# Designing an antibody against a peptidoglycan binding-like domain

The target was a bacterial peptidoglycan binding-like domain-containing protein: MTHFDDFAQCDYFSENSAQTLRAIGWLSNAKAFPTGPIDSKTFSKLKELLNAPWQPVVFAGVHNCDLCQFDPPCGHVNLFVPNGSIIFVCPELIVHYIAAHHYRPPHDFLSAVKDCPNTRTMQYKKRLLESGGRTLLPKAG

The starting antibody Fv, numbered sequentially along each chain: VH: EVQLVESGGGLVQPGGSLRLSCAASGYSISTYAVHWVRQAPGKGLEWVGYNNASDGTTNYNEKFKGRFTISSDKSKNTAYLQMNSLRAEDTAVYYCSRREYFGGLAYWGQGTLVTVSS VL: DIQMTQSPSSLSASVGDRVTITCRASQAIENNLAWYQQKPGKAPKLLIYSASYLDTGVPSRFSGSGSGTDFTLTISSLQPEDFATYYCQESFKMPATFGQGTKVEIK

The predicted pose of the binder on its target:
């Protein structure tokens, strides 16, 4: 399982986007992580965004939860959450980590989730560009 | 729509064998493990085991290990529960089930009754 | 094996009542606790996963709480369709285990 500390520059997708991306929720059983409750409205928003996340590329890999002993879930997609000058990126498994393993994401990430537009809107794309997300988009001519 | 349908239940004598099938539709059994859960008449639920068809992982409740074998056939999108050396106390409705991505066992078949009697 | 003990084993209640069912694990299971509803002749129906998260389509009168060893299912205002048997289940370790069930009956 690929691991990043929370807020680490994320080069998982490309070297070009790493400066803009900050990893959130790329957990591993070998590394401690913060625990605590999160607001139920924020959790519901995160699940909603992950229902139809925008993807810059299609990834073939899957991520299994290595924290589970019983029927571990796996994830296939990632969520990009704009936050001004940077973009947080979390795996689909983040909702499982929160619910089943008490993972508490950083405050700044949770705030960005609350403010995140629906991923299928022009407002979302605008926020991505405003947050330095040009390297995530297909090159224009 | 996700659906699970059990079959193969019936009357069998003690010491006999029976194979149950769980036909899945609306998804691939390679993506979610198939669980078996049984319920004796008037009793609670008892987890039997699961099989993950993608990597062949199979885990059993120790109570049934050696007598019951859980398997799958990806080409038929079907899981199996082979029950050997059956006893009267194995009389139960047998369910197959699958979890929701981030939750518990959300999908269940209607069950198939196995009766072990002389 | 982890033992799951439900209380009470049965209860009688009227429509509109607040109903509380508890489940105790013999060892800590974090949030790895689910609640199921089962009506006679039917398969179980998932209500709550990970102790407190409602499954899709489950009415908001159902809520779950607890972590570690002590868990509670609450029905805030009992409806006629809620008369059923309720089971908790841990999925923390092998084997997964169910509580013995709580039957909720009409008073």
């Amino acid at each position: 399982m690929t691991h990043f500390d929370d807020f680490a520059q994320c080069d998982y997708f490309s070297e070009n986007s790493a400066q803009t991306l900050r990893a959130i929720g790329w957990l591993s059983n070998a590394k401690a992580f913060p625990t605590g409750p999160i607001d139920s409205k924020t959790f519901s928003k995160l699940k909603e965004l992950l229902n139809a996340p925008w993807q810059p590329v299609v990834f073939a890999g899957v991520h299994n939860c290595d924290l589970c002993q019983f029927d571990p879930p796996c994830g296939h997609v990632n969520l990009f959450v704009p936050n001004g000058s940077i973009i947080f990126v979390c795996p689909e498994l983040i909702v499982h980590y929160i619910a089943a393993h008490h993972y508490r994401p950083p405050h700044d990430f949770l705030s960005a989730v609350k403010d995140c537009p629906n991923t299928r809107t022009m407002q979302y794309k605008k926020r991505l560009l405003e947050s330095g997300g040009r390297t995530l988009l297909p090159k224009a001519g | 729509e996700v659906q699970l349908v059990e079959s193969g239940g019936g009357l069998v004598q003690p010491g006999g064998s029976l194979r149950l099938s769980c036909a899945a539709s609306g998804y691939s059994i390679s993506t979610y493990a198939v669980h078996w859960v049984r319920q004796a008449p008037g009793k609670g639920l008892e987890w039997v085991g699961y099989n993950n068809a993608s990597d062949g992982t199979t885990n059993y409740n120790e109570k049934f290990k050696g007598r019951f074998t859980i398997s799958s056939d990806k080409s038929k999108n079907t899981a199996y529960l082979q029950m050997n050396s059956l006893r009267a106390e194995d009389t139960a409705v047998y369910y197959c089930s699958r979890r929701e991505y981030f939750g518990g066992l959300a999908y269940w078949g209607q069950g198939t009754l196995v009766t072990v009697s002389s | 094996d982890i033992q799951m003990t439900q209380s009470p084993s049965s209860l009688s209640a009227s429509v509109g009542d607040r109903v509380t069912i508890t489940c105790r694990a013999s060892q800590a299971i974090e949030n790895n606790l689910a609640w199921y509803q089962q009506k006679p002749g039917k398969a179980p129906k998932l209500l709550i996963y990970s102790a407190s998260y409602l499954d899709t389509g489950v009415p908001s009168r159902f809520s779950g709480s607890g972590s570690g060893t002590d868990f509670t299912l609450t029905i805030s205002s009992l409806q006629p369709e809620d008369f059923a048997t309720y089971y908790c289940q841990e999925s923390f370790k092998m084997p997964a285990t169910f509580g013995q069930g709580t039957k909720v009956e009409i008073k």

All structures and binding effects here were computed, not measured.

## Trial 1: heavy Y101T + light F92L

We began with heavy Y101, in CDR-H3, which lay against target C74, G75 and E92, and light F92, in CDR-L3, which grazed target Q69 and F70. Predicted affinity was about the same, so the starting design remained the current lead. Both replacements made only faint contacts. Heavy F102 shifted from target K47 to P73, E92 and L93, perhaps compensating for the missing tyrosine.

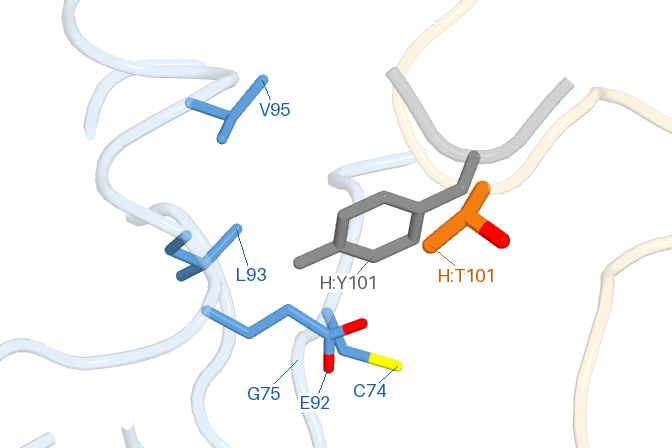
Heavy Y101T near target C74, G75 and E92, with the old side chain gray, the new one orange and target residues blue. Each close-up shows one of several predicted models, with close polar atoms joined by dashes; only those that persist from model to model count as bonds in the text.

## Trial 2: light Y53E + light A96P

Light Y53, in CDR-L2, rested on target F43 and A99, while light A96, in CDR-L3, met target F70. This pair gave far lower predicted affinity and was dropped. The complex could not be modelled reliably, so we could only guess why: glutamate brings charge to a nonpolar patch, and proline constrains the backbone.

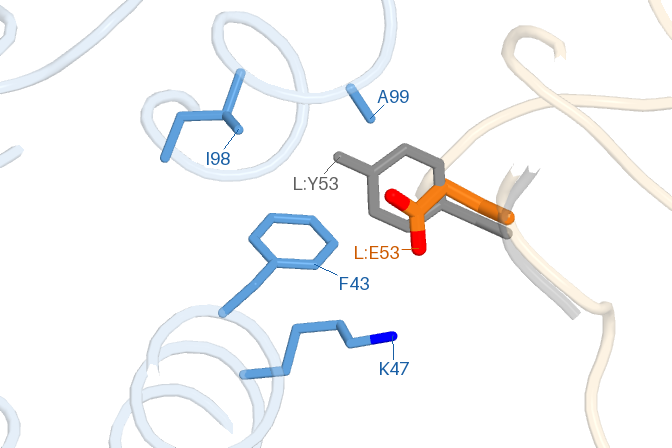
Light Y53E near target F43, K47, I98 and A99.

## Trial 3: light N31T + light Y53V

Light N31, in CDR-L1, hydrogen-bonded to target H102 and the backbone of A99, and also touched A100. Light Y53 spanned target F43 and A99. Predicted affinity came out lower, and the current lead stayed. Threonine made neither hydrogen bond, and valine kept F43 but lost A99. Both branched side chains probably lacked the reach.

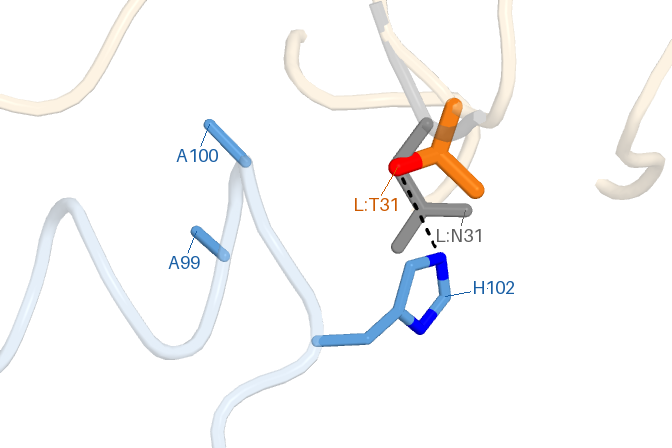
Light N31T beside target A99, A100 and H102.

## Trial 4: light E30H + light Y53I

Light E30, in CDR-L1, only brushed target A100 and H101, whereas light Y53 sat against target F43 and A99. With both swapped, predicted affinity was far lower, and neither was kept. No dependable structure emerged to explain it. Isoleucine is nonpolar, but may be a poor substitute for a flat ring.

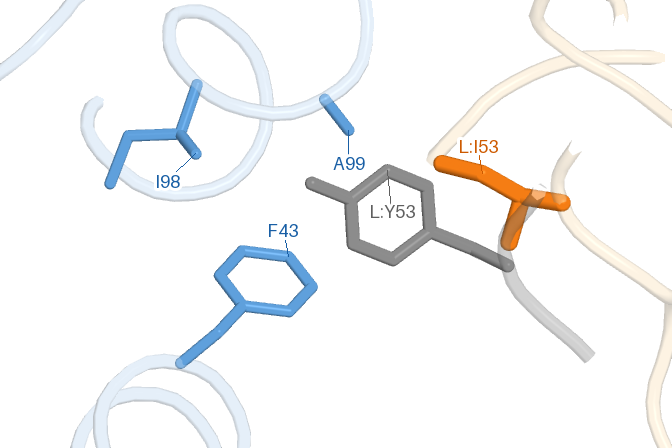
Light Y53I near target F43, I98 and A99.

## Trial 5: heavy R99Y + light N31D

Heavy R99, in CDR-H3, formed a salt bridge with target D71, and light N31 hydrogen-bonded to target A99 and H102. The result was far lower predicted affinity, so we kept the current lead. The binding geometry was uncertain, but chemistry suggested possible costs. Tyrosine cannot balance an aspartate's charge, and aspartate cannot donate a hydrogen bond to a backbone carbonyl.

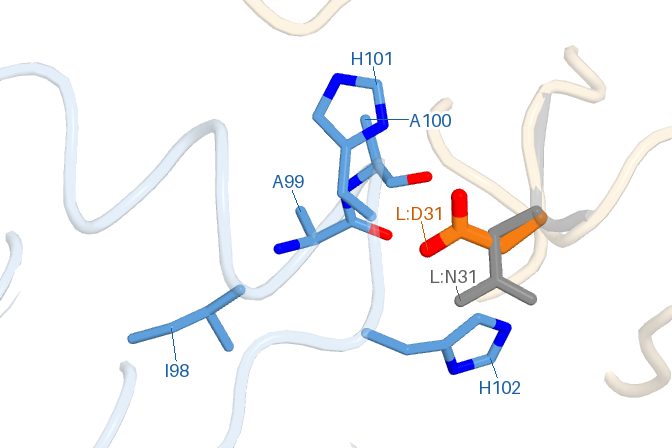
Light N31D, overlaid on the earlier design's pose, near target A99, A100 and H102.

## Trial 6: light E30Q + light S50D

Light E30 skimmed target A100 and H101, and light S50, in CDR-L2, touched target A99. Predicted affinity was lower, and the pair was set aside. Yet glutamine gained a hydrogen bond to H101, and aspartate reached both A99 and A100. The contacts did not explain this decline.

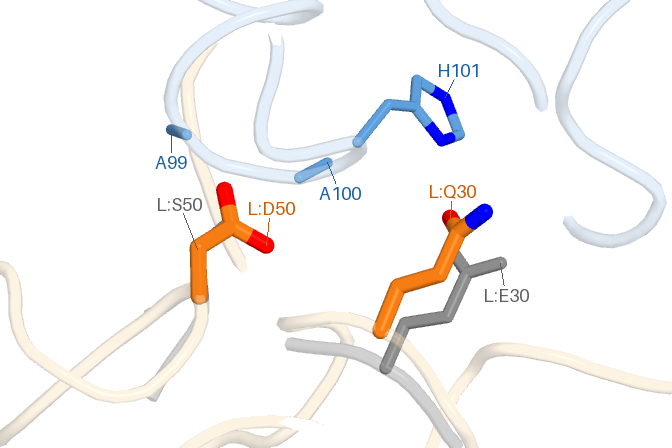
Light E30Q + light S50D beside target A99, A100 and H101.

## Trial 7: heavy Y101S + heavy F102P

In CDR-H3, heavy Y101 covered target C74, G75 and E92, and heavy F102 leaned on target K47. These swaps gave higher predicted affinity and became the current lead. Serine only grazed target P73, L93 and H96, while proline kept K47 and added V95. Proline may have steadied the loop against the helix, though its effect could not be separated from serine's.

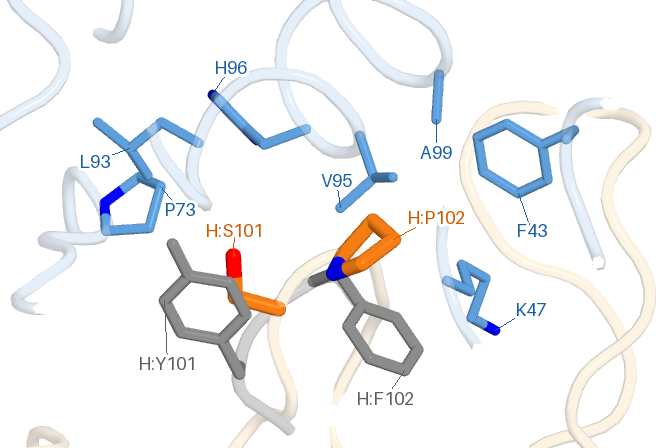
Heavy Y101S + heavy F102P near target K47, P73, L93, V95 and H96.

## Trial 8: heavy N52R + heavy S101L

Heavy N52, in CDR-H2, had no consistent target contact, and heavy S101 sat loosely by target P73, L93 and H96. Predicted affinity was higher, and both swaps joined the current lead.

Arginine hydrogen-bonded to the backbone of target P72, and leucine settled against E92, L93 and V95. Elsewhere, heavy R99 reached target P73, light Y49 met target A99, and light T56 hydrogen-bonded to target K47. Arginine's reach and leucine's nonpolar bulk could each have helped.

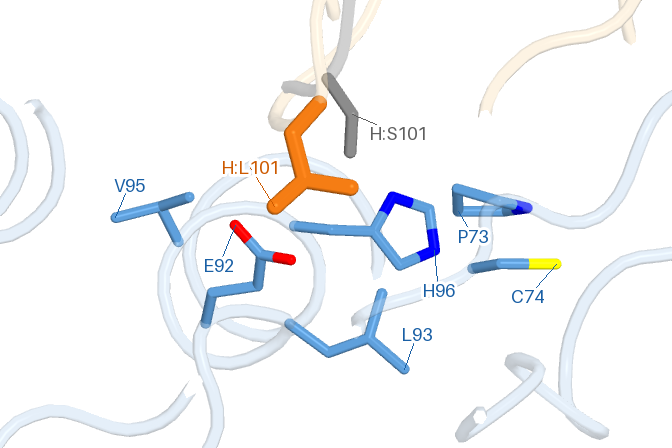
Heavy S101L among target P73, E92, L93, V95 and H96.

## Trial 9: light N31M + light S50R

Light N31 hydrogen-bonded to the backbone of target A99 and touched H102, while light S50 lay against target A99. Here predicted affinity was far lower, and the current lead stood. Methionine kept H102 but lost the hydrogen bond. Arginine touched A99 and bonded to the backbone of A100. Losing asparagine's bond, or crowding the helix with longer side chains, may have outweighed that gain.

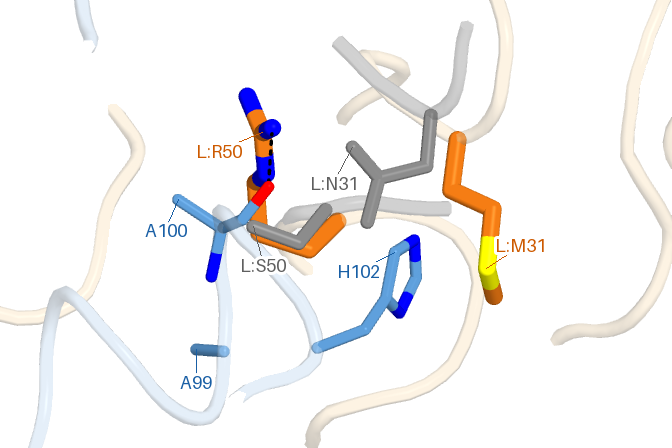
Light N31M + light S50R beside target A99, A100 and H102.

## Trial 10: heavy T31R + heavy P102Y

Heavy T31, in CDR-H1, touched target H76. Heavy P102 met target V95, and its backbone hydrogen-bonded to H96. Predicted affinity hardly moved, so neither swap was adopted. Arginine retained H76, and tyrosine lay against K47 and V95. However, the H96 bond disappeared, heavy L101 lost V95, and light T56 lost its bond to K47. Gains and losses plausibly cancelled.

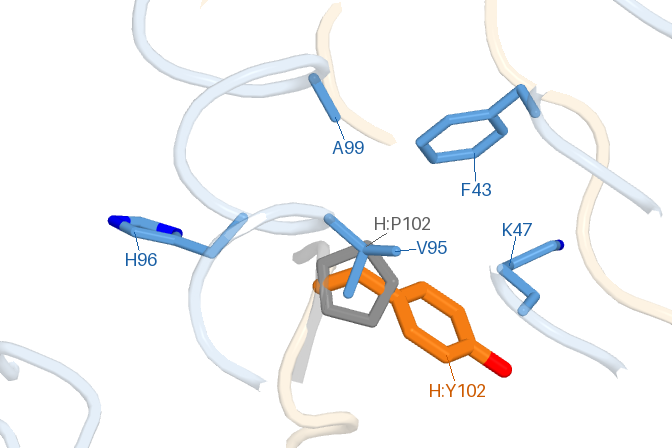
Heavy P102Y near target K47, V95 and H96.

## Trial 11: light S91V + light M94I

Light S91 and M94, both in CDR-L3, flanked target F70. The swaps left predicted affinity essentially unchanged and were not carried forward. Valine and isoleucine each still touched F70, suggesting that its surroundings tolerated branched nonpolar side chains without rewarding them.

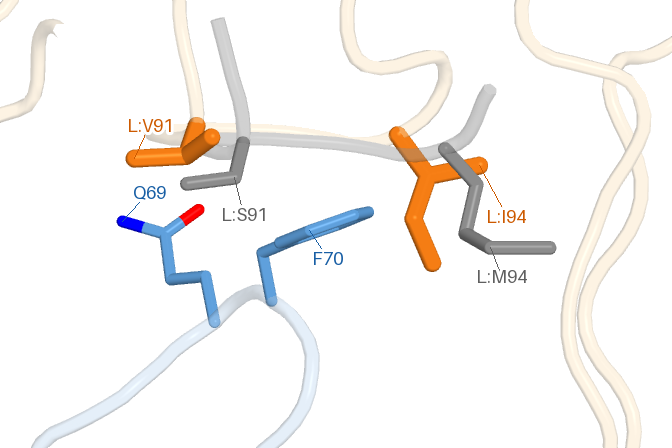
Light S91V + light M94I beside target Q69 and F70.

## Trial 12: heavy R99L + heavy L101I

By now, heavy R99 hydrogen-bonded to the backbone of target D71 and touched P73. Heavy L101 nestled against target E92, L93 and V95. Lower predicted affinity followed, and the current lead was retained. Leucine at heavy 99 touched D71 without bonding to it, isoleucine lost V95, and light N31 lost target H102. Putting a nonpolar group beside an aspartate was one likely cost.

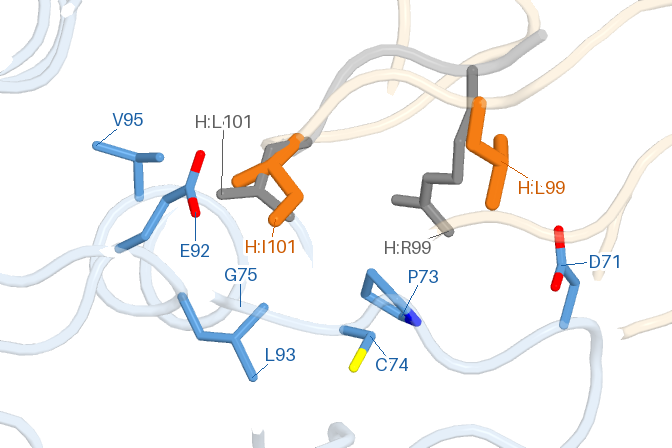
Heavy R99L + heavy L101I near target D71, P73, E92, L93 and V95.

## Trial 13: heavy R99S + light K93R

Heavy R99 engaged target D71 and P73, while light K93, in CDR-L3, just brushed target Q69 and F70. Predicted affinity was far lower, and both swaps were discarded. Serine scarcely reached D71, although the new light-chain arginine hydrogen-bonded to Q69. Together with trials 5 and 12, this pointed to the value of heavy R99, though it was never swapped alone.

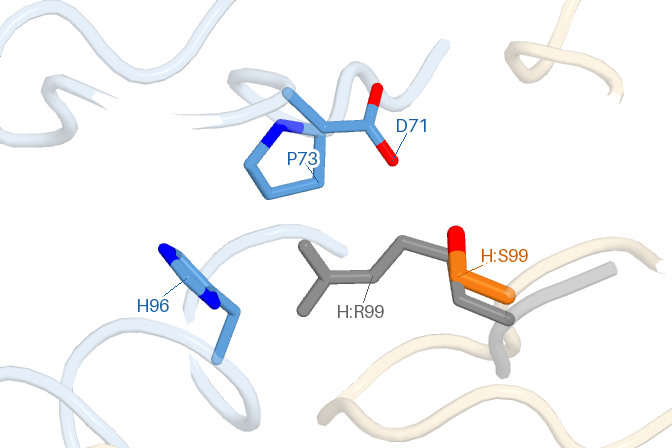
Heavy R99S near target D71, P73 and H96.

## Trial 14: light S50D + light M94G

Light S50 touched target A99, and light M94 rested against target F70. This combination had higher predicted affinity and became the current lead. Aspartate reached A99 and A100, while glycine only grazed F70. Heavy L101 traded target V95 for P73 and H96, light K93 met target Q69, and light Y49 lost target A99.

Removing methionine may have let the interface resettle. Light S50D had also accompanied lower predicted affinity in trial 6, with a different partner and background, so we could not credit it alone.

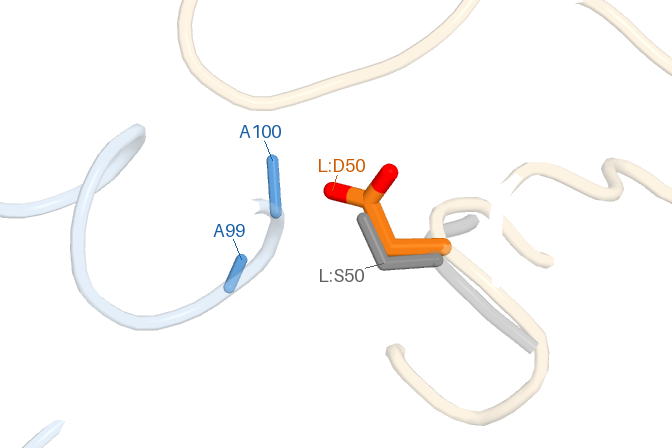
Light S50D beside target A99 and A100.

## The final design

The best design overall carried heavy N52R + heavy Y101L + heavy F102P + light S50D + light M94G. Its predicted affinity was far higher than at the start, and its interface was modelled with confidence.

Final sequence: VH: EVQLVESGGGLVQPGGSLRLSCAASGYSISTYAVHWVRQAPGKGLEWVGYNRASDGTTNYNEKFKGRFTISSDKSKNTAYLQMNSLRAEDTAVYYCSRRELPGGLAYWGQGTLVTVSS VL: DIQMTQSPSSLSASVGDRVTITCRASQAIENNLAWYQQKPGKAPKLLIYDASYLDTGVPSRFSGSGSGTDFTLTISSLQPEDFATYYCQESFKGPATFGQGTKVEIK

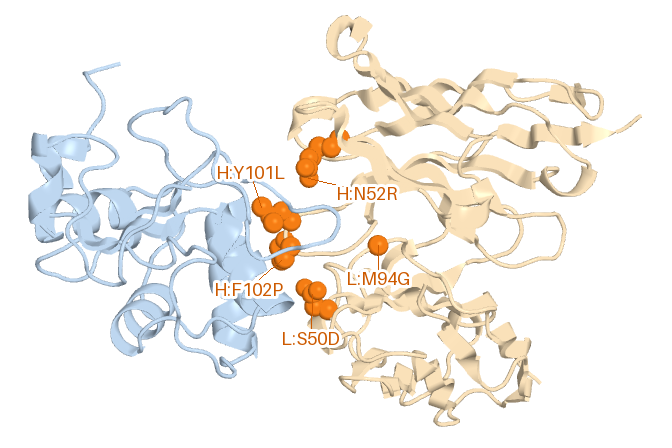
The whole final complex, with the target pale blue, the binder pale orange and side chains that differ from the start as orange spheres.

## What this target wants from a binder

On the target's F70–P73 loop, the predictions favored nonpolar cover for F70 and hydrogen-bond donors for D71 and the backbone. Heavy W47, heavy Y50, light S91 and light A96 surrounded F70, with no need for bulk at light 94. Heavy H35, Y50 and R99 bonded to D71, and heavy R52 reached P72.

On the helices, they favored nonpolar leucine at heavy 101, against target E92, L93 and H96, and proline at heavy 102, against target K47 and V95, where tyrosine seemed tolerable too. The light chain supplied an aromatic Y53 across target F43 and A99, an N31 amide for the A99 backbone, a compact D50 beside A99 and A100, and a T56 hydroxyl for target K47.

The predictions argued against replacing heavy R99, light N31 or light Y53, and against long side chains at light 31 and 50 together, though all this evidence came from paired swaps. They also warned against trusting a new hydrogen bond alone, since several came with lower predicted affinity.